# An antibody Fv against FabZ, residue by residue

The target was 3-hydroxyacyl-[acyl-carrier-protein] dehydratase FabZ from Rickettsia africae.

Target sequence: MIIDITEIMDWIPHRYPFLLVDRVLKIDPNKSITGIKNVTVNEPQFTGHFPARPVMPGVLMVEAMAQLAAVLVAKSLGSTKNKEVFLMTIENAKFRRIVQPGDTMYIHAVIDQQRANVWKFSSTVTVEGEIAAESKFTAMIKDKT

Starting Fv, with heavy (HC) and light (LC) chains each numbered sequentially: VH: QVQLQESGPGLVKPSETLSLTCTVSGFSLDGLLWHWVRQAPGKGLEWLGVITSRGASNYNTPFTSRLTISVDTSKNQFSLKLSSVTAADTAVYYCARSGRGEFDHWGQGTLVTVSS VL: EIVLTQSPDFQSVTPKEKVTITCRASQSVRNMLHWYQQKPDQSPKLLIKHASTLVSGIPSRFSGSGSGTDFTLTINSLEAEDAATYYCQQVSAFEWTFGQGTKLEIK

This is the structural model for those sequences.
Amino acid sequence: MIIDITEIMDWIPHRYPFLLVDRVLKIDPNKSITGIKNVTVNEPQFTGHFPARPVMPGVLMVEAMAQLAAVLVAKSLGSTKNKEVFLMTIENAKFRRIVQPGDTMYIHAVIDQQRANVWKFSSTVTVEGEIAAESKFTAMIKDKT
Amino acid sequence: QVQLQESGPGLVKPSETLSLTCTVSGFSLDGLLWHWVRQAPGKGLEWLGVITSRGASNYNTPFTSRLTISVDTSKNQFSLKLSSVTAADTAVYYCARSGRGEFDHWGQGTLVTVSS
Amino acid sequence: EIVLTQSPDFQSVTPKEKVTITCRASQSVRNMLHWYQQKPDQSPKLLIKHASTLVSGIPSRFSGSGSGTDFTLTINSLEAEDAATYYCQQVSAFEWTFGQGTKLEIK
Repeated sequence: MIIDITEIMDWIPHRYPFLLVDRVLKIDPNKSITGIKNVTVNEPQFTGHFPARPVMPGVLMVEAMAQLAAVLVAKSLGSTKNKEVFLMTIENAKFRRIVQPGDTMYIHAVIDQQRANVWKFSSTVTVEGEIAAESKFTAMIKDKT
Repeated sequence: QVQLQESGPGLVKPSETLSLTCTVSGFSLDGLLWHWVRQAPGKGLEWLGVITSRGASNYNTPFTSRLTISVDTSKNQFSLKLSSVTAADTAVYYCARSGRGEFDHWGQGTLVTVSS
Repeated sequence: EIVLTQSPDFQSVTPKEKVTITCRASQSVRNMLHWYQQKPDQSPKLLIKHASTLVSGIPSRFSGSGSGTDFTLTINSLEAEDAATYYCQQVSAFEWTFGQGTKLEIK
């Protein structure tokens, strides 16, 4: 099932310049999600990272993983926009390949564990079939009210 | 040199769970992608799923409800469980490694027959 | 989902002749298309990676070409040992797919 950017914006609150997921390609509620982030030279981080050589920051690759995981949580709960998702921990992050403008990040996130409002994930980014980044992370889901 | 070896029962009864293990020697599981592929007699290759050393897995869509791939880094192994098998699951099962999308190393394959 | 369609399904060929096998993808896979040889009762063997890069140890009579959706495996001077089934394969979005295979037999 494909979820376009307008629907993604219905499920998570992130917006330009900090919305880092372009499309969901596949979702299995309560299990896993696959999406993409196209990396382009016009993105604001490349003015400073780095002026002579644009390189996608590793921490923004983890942020993209977390945003995709937030879509998975929202779809799994069937919730609307009245919930907030907060990244609590980043664990075992590795960056194995430089990612740059012109690359498409394929992002896959899997739910490892869920207890109450705390969700644990394992996530991988590939570019052209090669692992570019891996991480485990924990997110908390909080009600606004 | 990298070597992959499948192991597990060659005969499984219908409705039961097929369970296989791939033992990897000569290379760490870290940083690469590890796969199960099968081939029914006289048929083509069918990709089943992939796992990373960190446990991030993805499955071919027809198998998502029945297939579990797991990893044990302390033993340098990854495993397959396919539940509720039928005669259609009779196949040679291969484990394989991919680096940049290609399968550059394969196990020898193990035939699993689903029969009463 | 990306479907790989090989042509032909089967071909009877004469030694020393040139053989061409095609693989067509339902969507662009750029150069992320790989070729395998499988002999009876053996594991598949990687021949060509990334459309055109010959794997170390594979005879130079094998070559690959193409990009996007249309790809070709060529055996320039067929030898008897090349009787096998050949598969193309791609990856995108954490999904790996194979073509249906092309069986070559020697006359």

All structures and binding effects described here were inferred by computation, not observed in experiments.

## The heavy-chain loops and CDR-L3

The first candidate, HC D30E + HC L33M + HC T52S, was predicted to bind about as well as the starting design, which remained the incumbent. In CDR-H1, HC D30 had formed salt bridges with target K94 and R96, while the longer glutamate paired only with R96. Methionine lay against target I131 as leucine had, and HC position 52 stayed at the fringe of the interface.

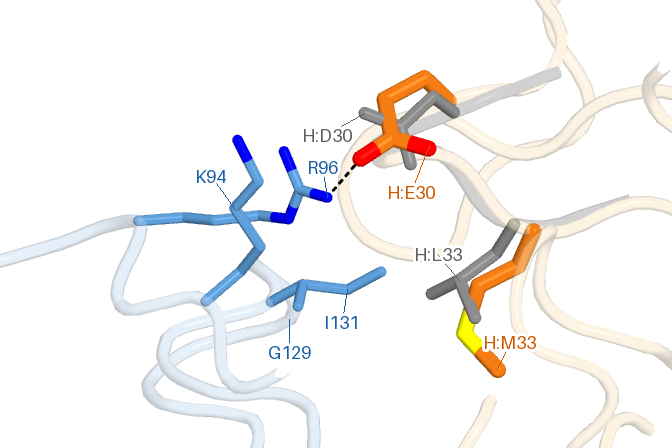
HC D30E and HC L33M near target K94, R96 and I131, with old side chains gray, new ones orange and target residues blue. In every panel, a dashed line is a polar contact in that particular model; only those that persist from model to model count as bonds in the text.

HC R54I + LC M32F + LC F94L also left predicted binding about the same. In CDR-H2, isoleucine gave up the arginine's hydrogen bond to the target N92 backbone but removed a positive charge near target K94 and R96, possibly an even trade. LC F32 took over the contact with target E128. In CDR-L3, leucine kept target H108 and T126 from the phenylalanine's broader footprint.

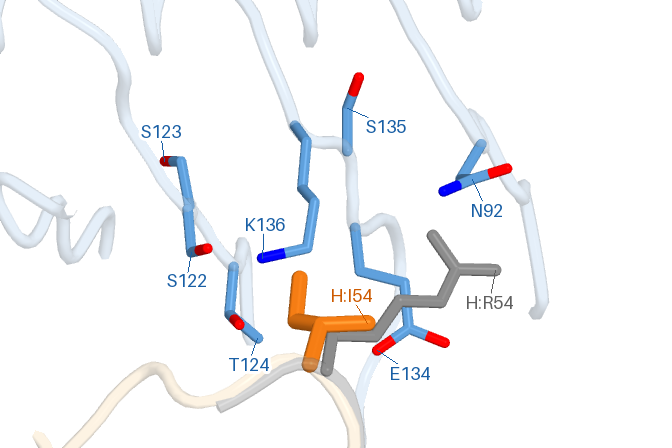
HC R54I beside target N92, S122, E134 and K136.

By the model, HC R54L + LC M32F + LC A93P was about as likely to bind as the incumbent. HC L54 settled against target N92, E134 and S135, and the proline reached target L25 as well as Y106. LC F32 again met target E128, while LC F94 lost target Y106, so the packing was rearranged without evident profit.

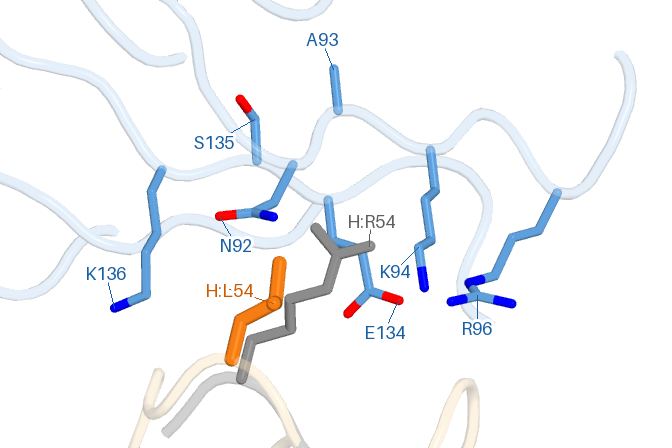
HC R54L among target N92, E134, S135 and K136.

HC L33I + HC R54K + LC R30L was predicted to impair binding severely. Previously, HC L33 had rested on target I131, HC R54 had engaged target N92 and E134, and LC R30 had grazed target E128. The heavy-chain substitutions were chemically mild, but the complex could not be modelled reliably, leaving the loss unexplained.

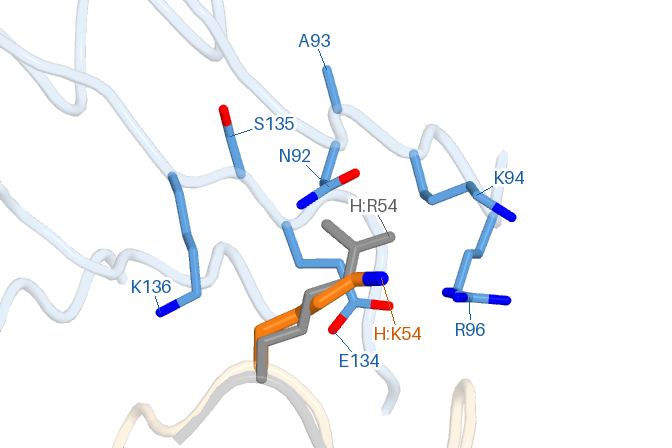
HC R54K with target N92, K94, R96 and E134.

With HC R54S + HC S57V + LC F94Y, the Fv was predicted to bind more weakly. Serine lost the arginine's packing against target N92 and E134. HC V57 kept the hydrogen bond to target H108, which came from its main chain. The tyrosine hydrogen-bonded to target T124 but left Y106 and I107. Thinner packing may have mattered, though no substitution could be singled out.

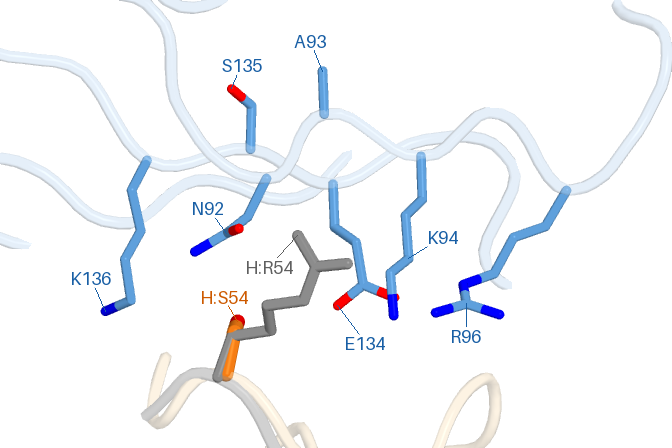
HC R54S near target N92, E134 and K136.

HC L33M + HC N58H + LC F94E was far less likely to bind, by the model, and gave no trustworthy structure. HC N58 and LC F94 had both leaned on target H108, and HC L33 on target I131. Since the methionine had been tolerated earlier, suspicion fell on the other substitutions, particularly a carboxylate that would be costly to bury in place of an aromatic ring.

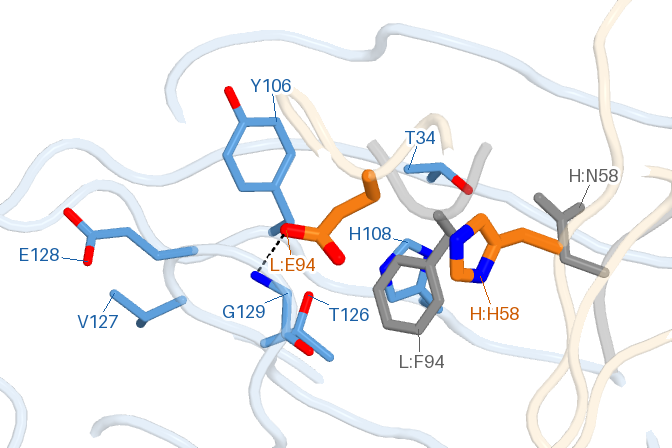
LC F94E and HC N58H around target Y106, H108 and T126.

## CDR-H2, CDR-H3 and the target's strands

HC R54L + HC A56V was predicted to improve binding and became the incumbent. HC A56 had only skimmed the surface, whereas valine packed along the target strand at S122, S123 and T124. Leucine lay against target N92, E134 and S135 without the arginine's charge repulsion. It had brought no net gain in earlier company, which pointed toward valine without isolating its effect.

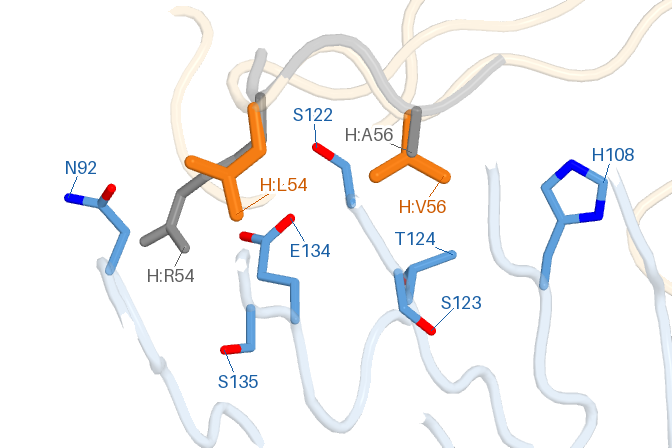
HC R54L and HC A56V along target N92, S122, S123, T124 and E134.

HC V56L + HC R100Q + LC E95Q was predicted to bind much more weakly. The glutamines removed the charges behind the salt bridges from HC R100, in CDR-H3, to target E130 and from LC E95 to target K26. Leucine may also have been too long for the valine's place on the strand. Without a dependable model of the complex, these remained guesses.

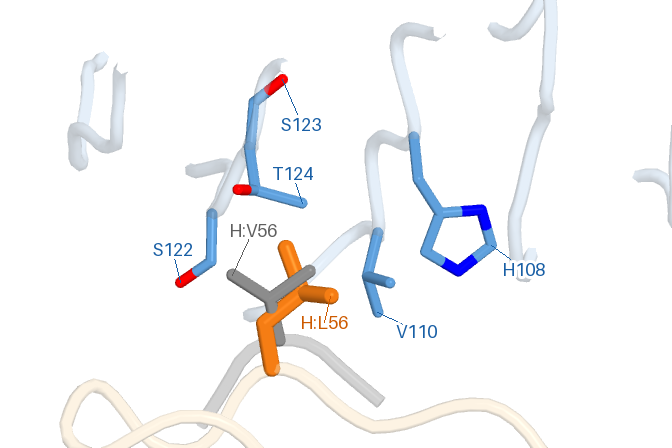
HC V56L facing target H108, V110 and S122 to T124.

For HC L33V + HC R100Y + LC A93T, binding was again far less likely, by the model. The original residues had contacted target I131, E130 and Y106, respectively. Tyrosine could not have preserved the salt bridge to E130, and valine had less reach toward I131, but the new arrangement was too uncertain to interpret.

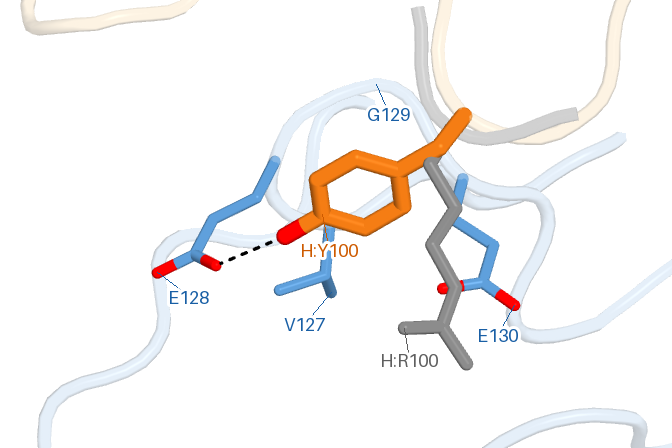
HC R100Y beside target V127, E128, G129 and E130.

HC G31S + HC V56I + LC M32L was predicted to impair binding. Isoleucine covered the same strand residues as valine, leucine still met target E128, and serine merely brushed target R96. The clearer changes were indirect: HC D30 exchanged its salt bridge with R96 for a backbone hydrogen bond, and HC Y59 lost its bond to target K26. A new hydrogen bond from HC S53 to R96 apparently did not compensate.

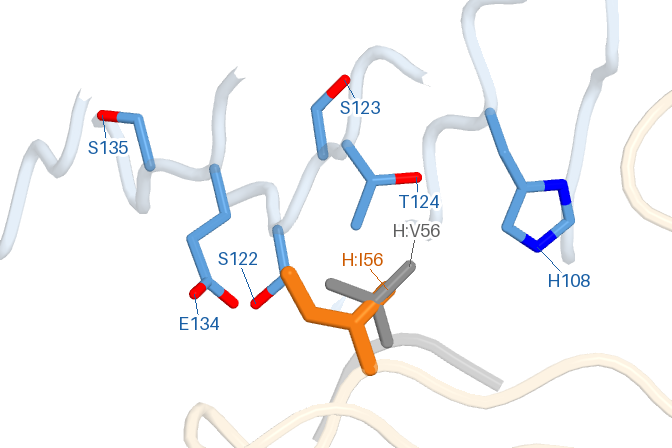
HC V56I over target S122, S123 and T124.

The candidate carrying HC L54I + LC M32F + LC V55A was predicted to bind more weakly. Isoleucine, branched closer to the backbone, retained target E134 and S135 but lost N92. Phenylalanine preserved the packing on target E128, and LC position 55 had no stable target contact before or after. These small differences did not clearly explain the decline.

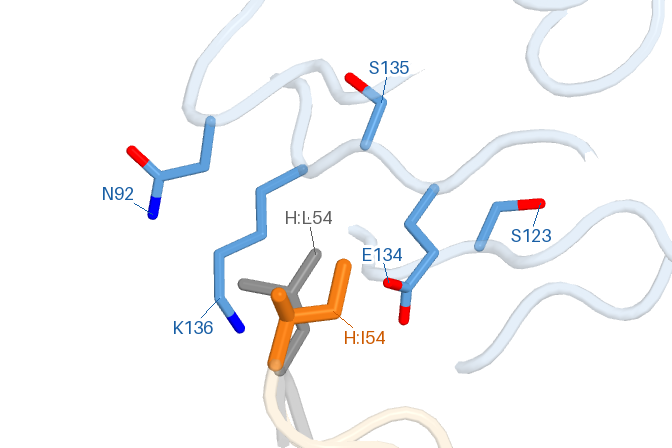
HC L54I next to target N92, E134 and S135.

HC L54T + HC R100K + LC F94Y was predicted to bind more tightly, and all three substitutions passed into the incumbent. The contacts did not account for the gain. Threonine made only glancing contact where leucine had packed, lysine stayed against target E130 without the salt bridge, and tyrosine kept target H108 and T126 but lost T124. Extensive packing from HC position 54 was apparently dispensable.

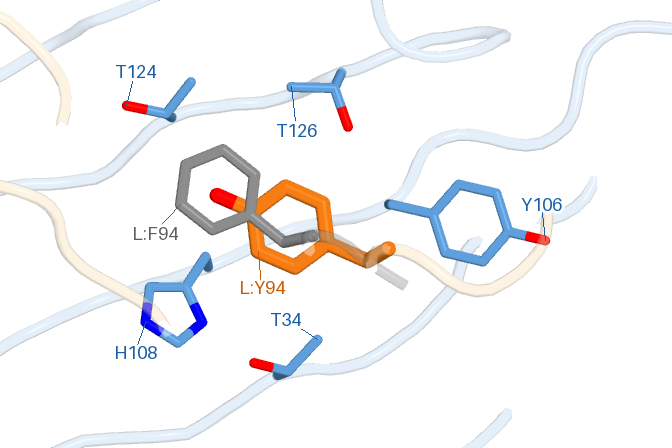
LC F94Y among target Y106, H108, T124 and T126.

## Around the target's loops at R96 and G129

HC L33F + HC T54G made little difference to predicted binding, and the incumbent stood. The phenyl ring extended to target T126 while retaining I131, and glycine made a main-chain hydrogen bond to target K136. There seemed to be room for a larger hydrophobe at HC position 33, with no net reward in this pairing.

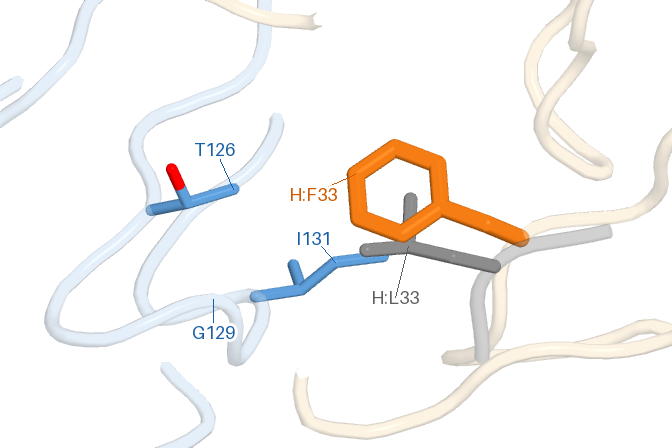
HC L33F near target T126, G129 and I131.

HC T52N + HC G101Y + LC R30N was predicted to impair binding greatly. Both heavy-chain positions had been marginal and now gained contacts: asparagine hydrogen-bonded to target E134, and tyrosine covered target E128 and G129, bonding to the latter's backbone. Meanwhile LC N30 and LC M32 were out of contact with E128. Replacing glycine might have strained CDR-H3, but the contacts alone did not explain so large a loss.

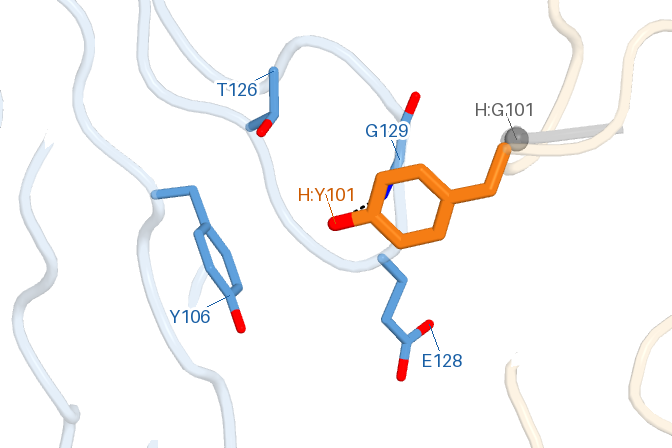
HC G101Y beside target E128 and G129.

With HC D30S + LC R30N, binding was about as likely as before, by the model. Serine replaced the salt bridges to target K94 and R96 with a hydrogen bond to R96, and asparagine dropped a faint contact with target E128. The CDR-H1 charge thus looked replaceable, and LC R30N looked an unlikely sole cause of the preceding loss.

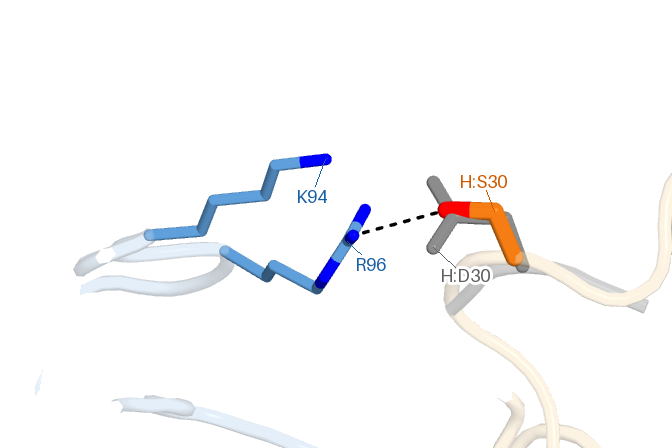
HC D30S opposite target K94 and R96.

HC L33M + LC V91L was likewise predicted to leave binding essentially unchanged, and was not kept. Methionine maintained the contact with target I131, and leucine engaged target G129 as faintly as valine had. Elsewhere, LC R30 gained target Y106 while HC V56 lost target T124 and LC M32 lost target E128, shifts that may have cancelled.

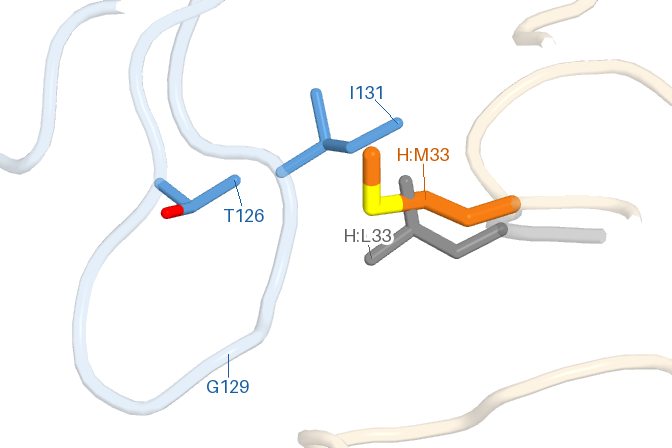
HC L33M with target T126, G129 and I131.

## CDR-H2 and CDR-L3 around target H108

HC V56A + LC Y94F, which restored two starting residues, was less likely to bind, by the model. In the incumbent, valine spanned target H108, V110 and S122 to T124, a patch that alanine scarcely reached. Phenylalanine met target H108 and T126 just as tyrosine had, so the valine's missing methyl groups were the more plausible cause.

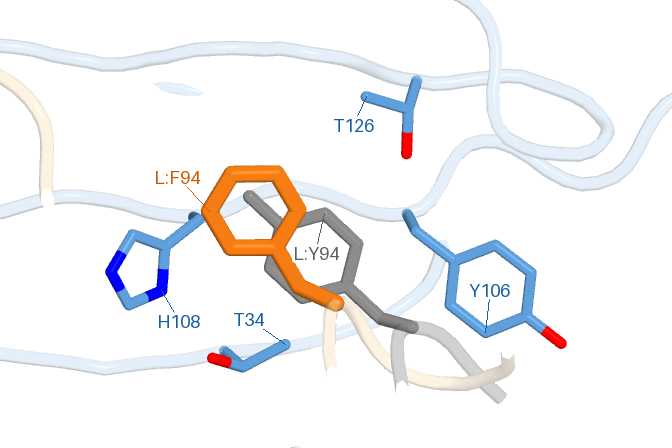
LC Y94F near target Y106, H108 and T126.

HC G31E + HC V56L + HC Y59W was predicted to bind far more weakly. No credible placement of the Fv emerged. HC G31 had been close to target R96, HC V56 had covered the strand patch, and the backbone of HC Y59 had bonded to target K26. Both candidates with HC L56 had now fared very poorly, consistent with crowding, though each carried other substitutions.

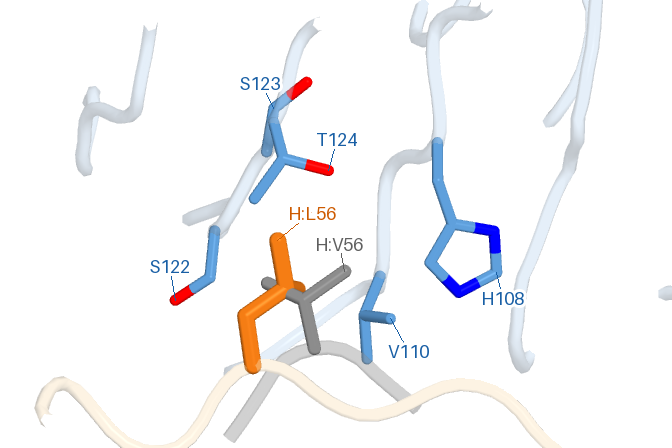
HC V56L with target H108, V110, S122 and T124.

HC S57P + LC V91A + LC A93G was predicted to improve binding and became the incumbent. Proline, which has no amide hydrogen, lost the serine's backbone bond to target H108, and the smaller CDR-L3 residues remained peripheral. HC T52 now packed against target T124 and LC W96 against target G129, while LC Y94 left H108. A stiffer CDR-H2 and a trimmed CDR-L3 may have let neighbouring residues seat better.

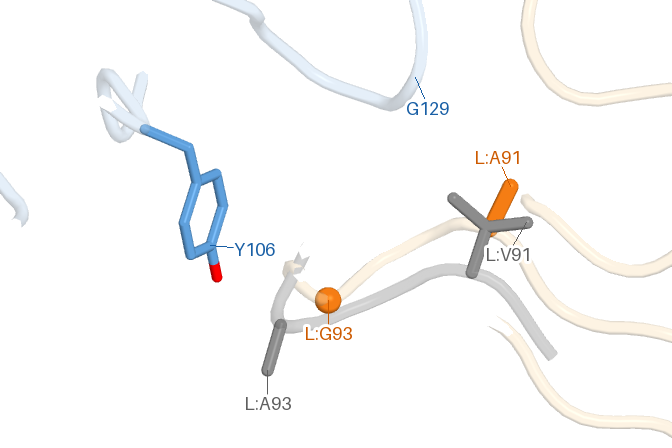
LC V91A and LC A93G near target Y106 and G129.

## The whole interface

That candidate was the best overall, with a confidently modelled interface, and was predicted to bind much more tightly than the start. It carried HC R54T + HC A56V + HC S57P + HC R100K + LC V91A + LC A93G + LC F94Y.

Final Fv: VH: QVQLQESGPGLVKPSETLSLTCTVSGFSLDGLLWHWVRQAPGKGLEWLGVITSTGVPNYNTPFTSRLTISVDTSKNQFSLKLSSVTAADTAVYYCARSGKGEFDHWGQGTLVTVSS VL: EIVLTQSPDFQSVTPKEKVTITCRASQSVRNMLHWYQQKPDQSPKLLIKHASTLVSGIPSRFSGSGSGTDFTLTINSLEAEDAATYYCQQASGYEWTFGQGTKLEIK

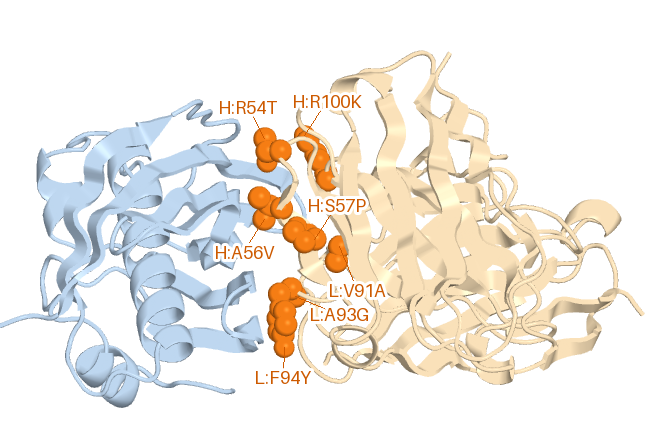
The final complex, with the target pale blue, the binder pale orange and side chains that differ from the start as orange spheres.

The predictions favored a compact hydrophobe at HC position 56, against target H108, V110 and S122 to T124. Valine suited it best, as candidates replacing it with alanine, isoleucine or leucine all fell behind. They also favored keeping an aromatic ring at LC position 94, where tyrosine ended against target L25, K26 and Y106, although leucine was tolerated. Target K26 had polar partners too: a salt bridge from LC E95 and hydrogen bonds from HC N58 and the HC Y59 backbone.

At target I131, HC position 33 accepted leucine, methionine or phenylalanine. The neighbouring acidic stretch was met by basic and bulky residues, with HC K100 on target E130, LC R30 and LC M32 on target E128, and LC W96 on target G129. HC D30 paired with target K94 and R96, though serine could stand in. The best combination also had threonine at HC 54, proline at HC 57 and small residues at LC 91 and 93.

The predictions disfavored candidates with leucine at HC 56, beta-branching at HC 33, a neutral residue at HC 100, tyrosine at HC 101 or glutamate at LC 94. Each came with other substitutions, so these cautions remained inferences. Overall, the modelled surface seemed to reward modest side chains that fitted closely more than added bulk or extra contacts.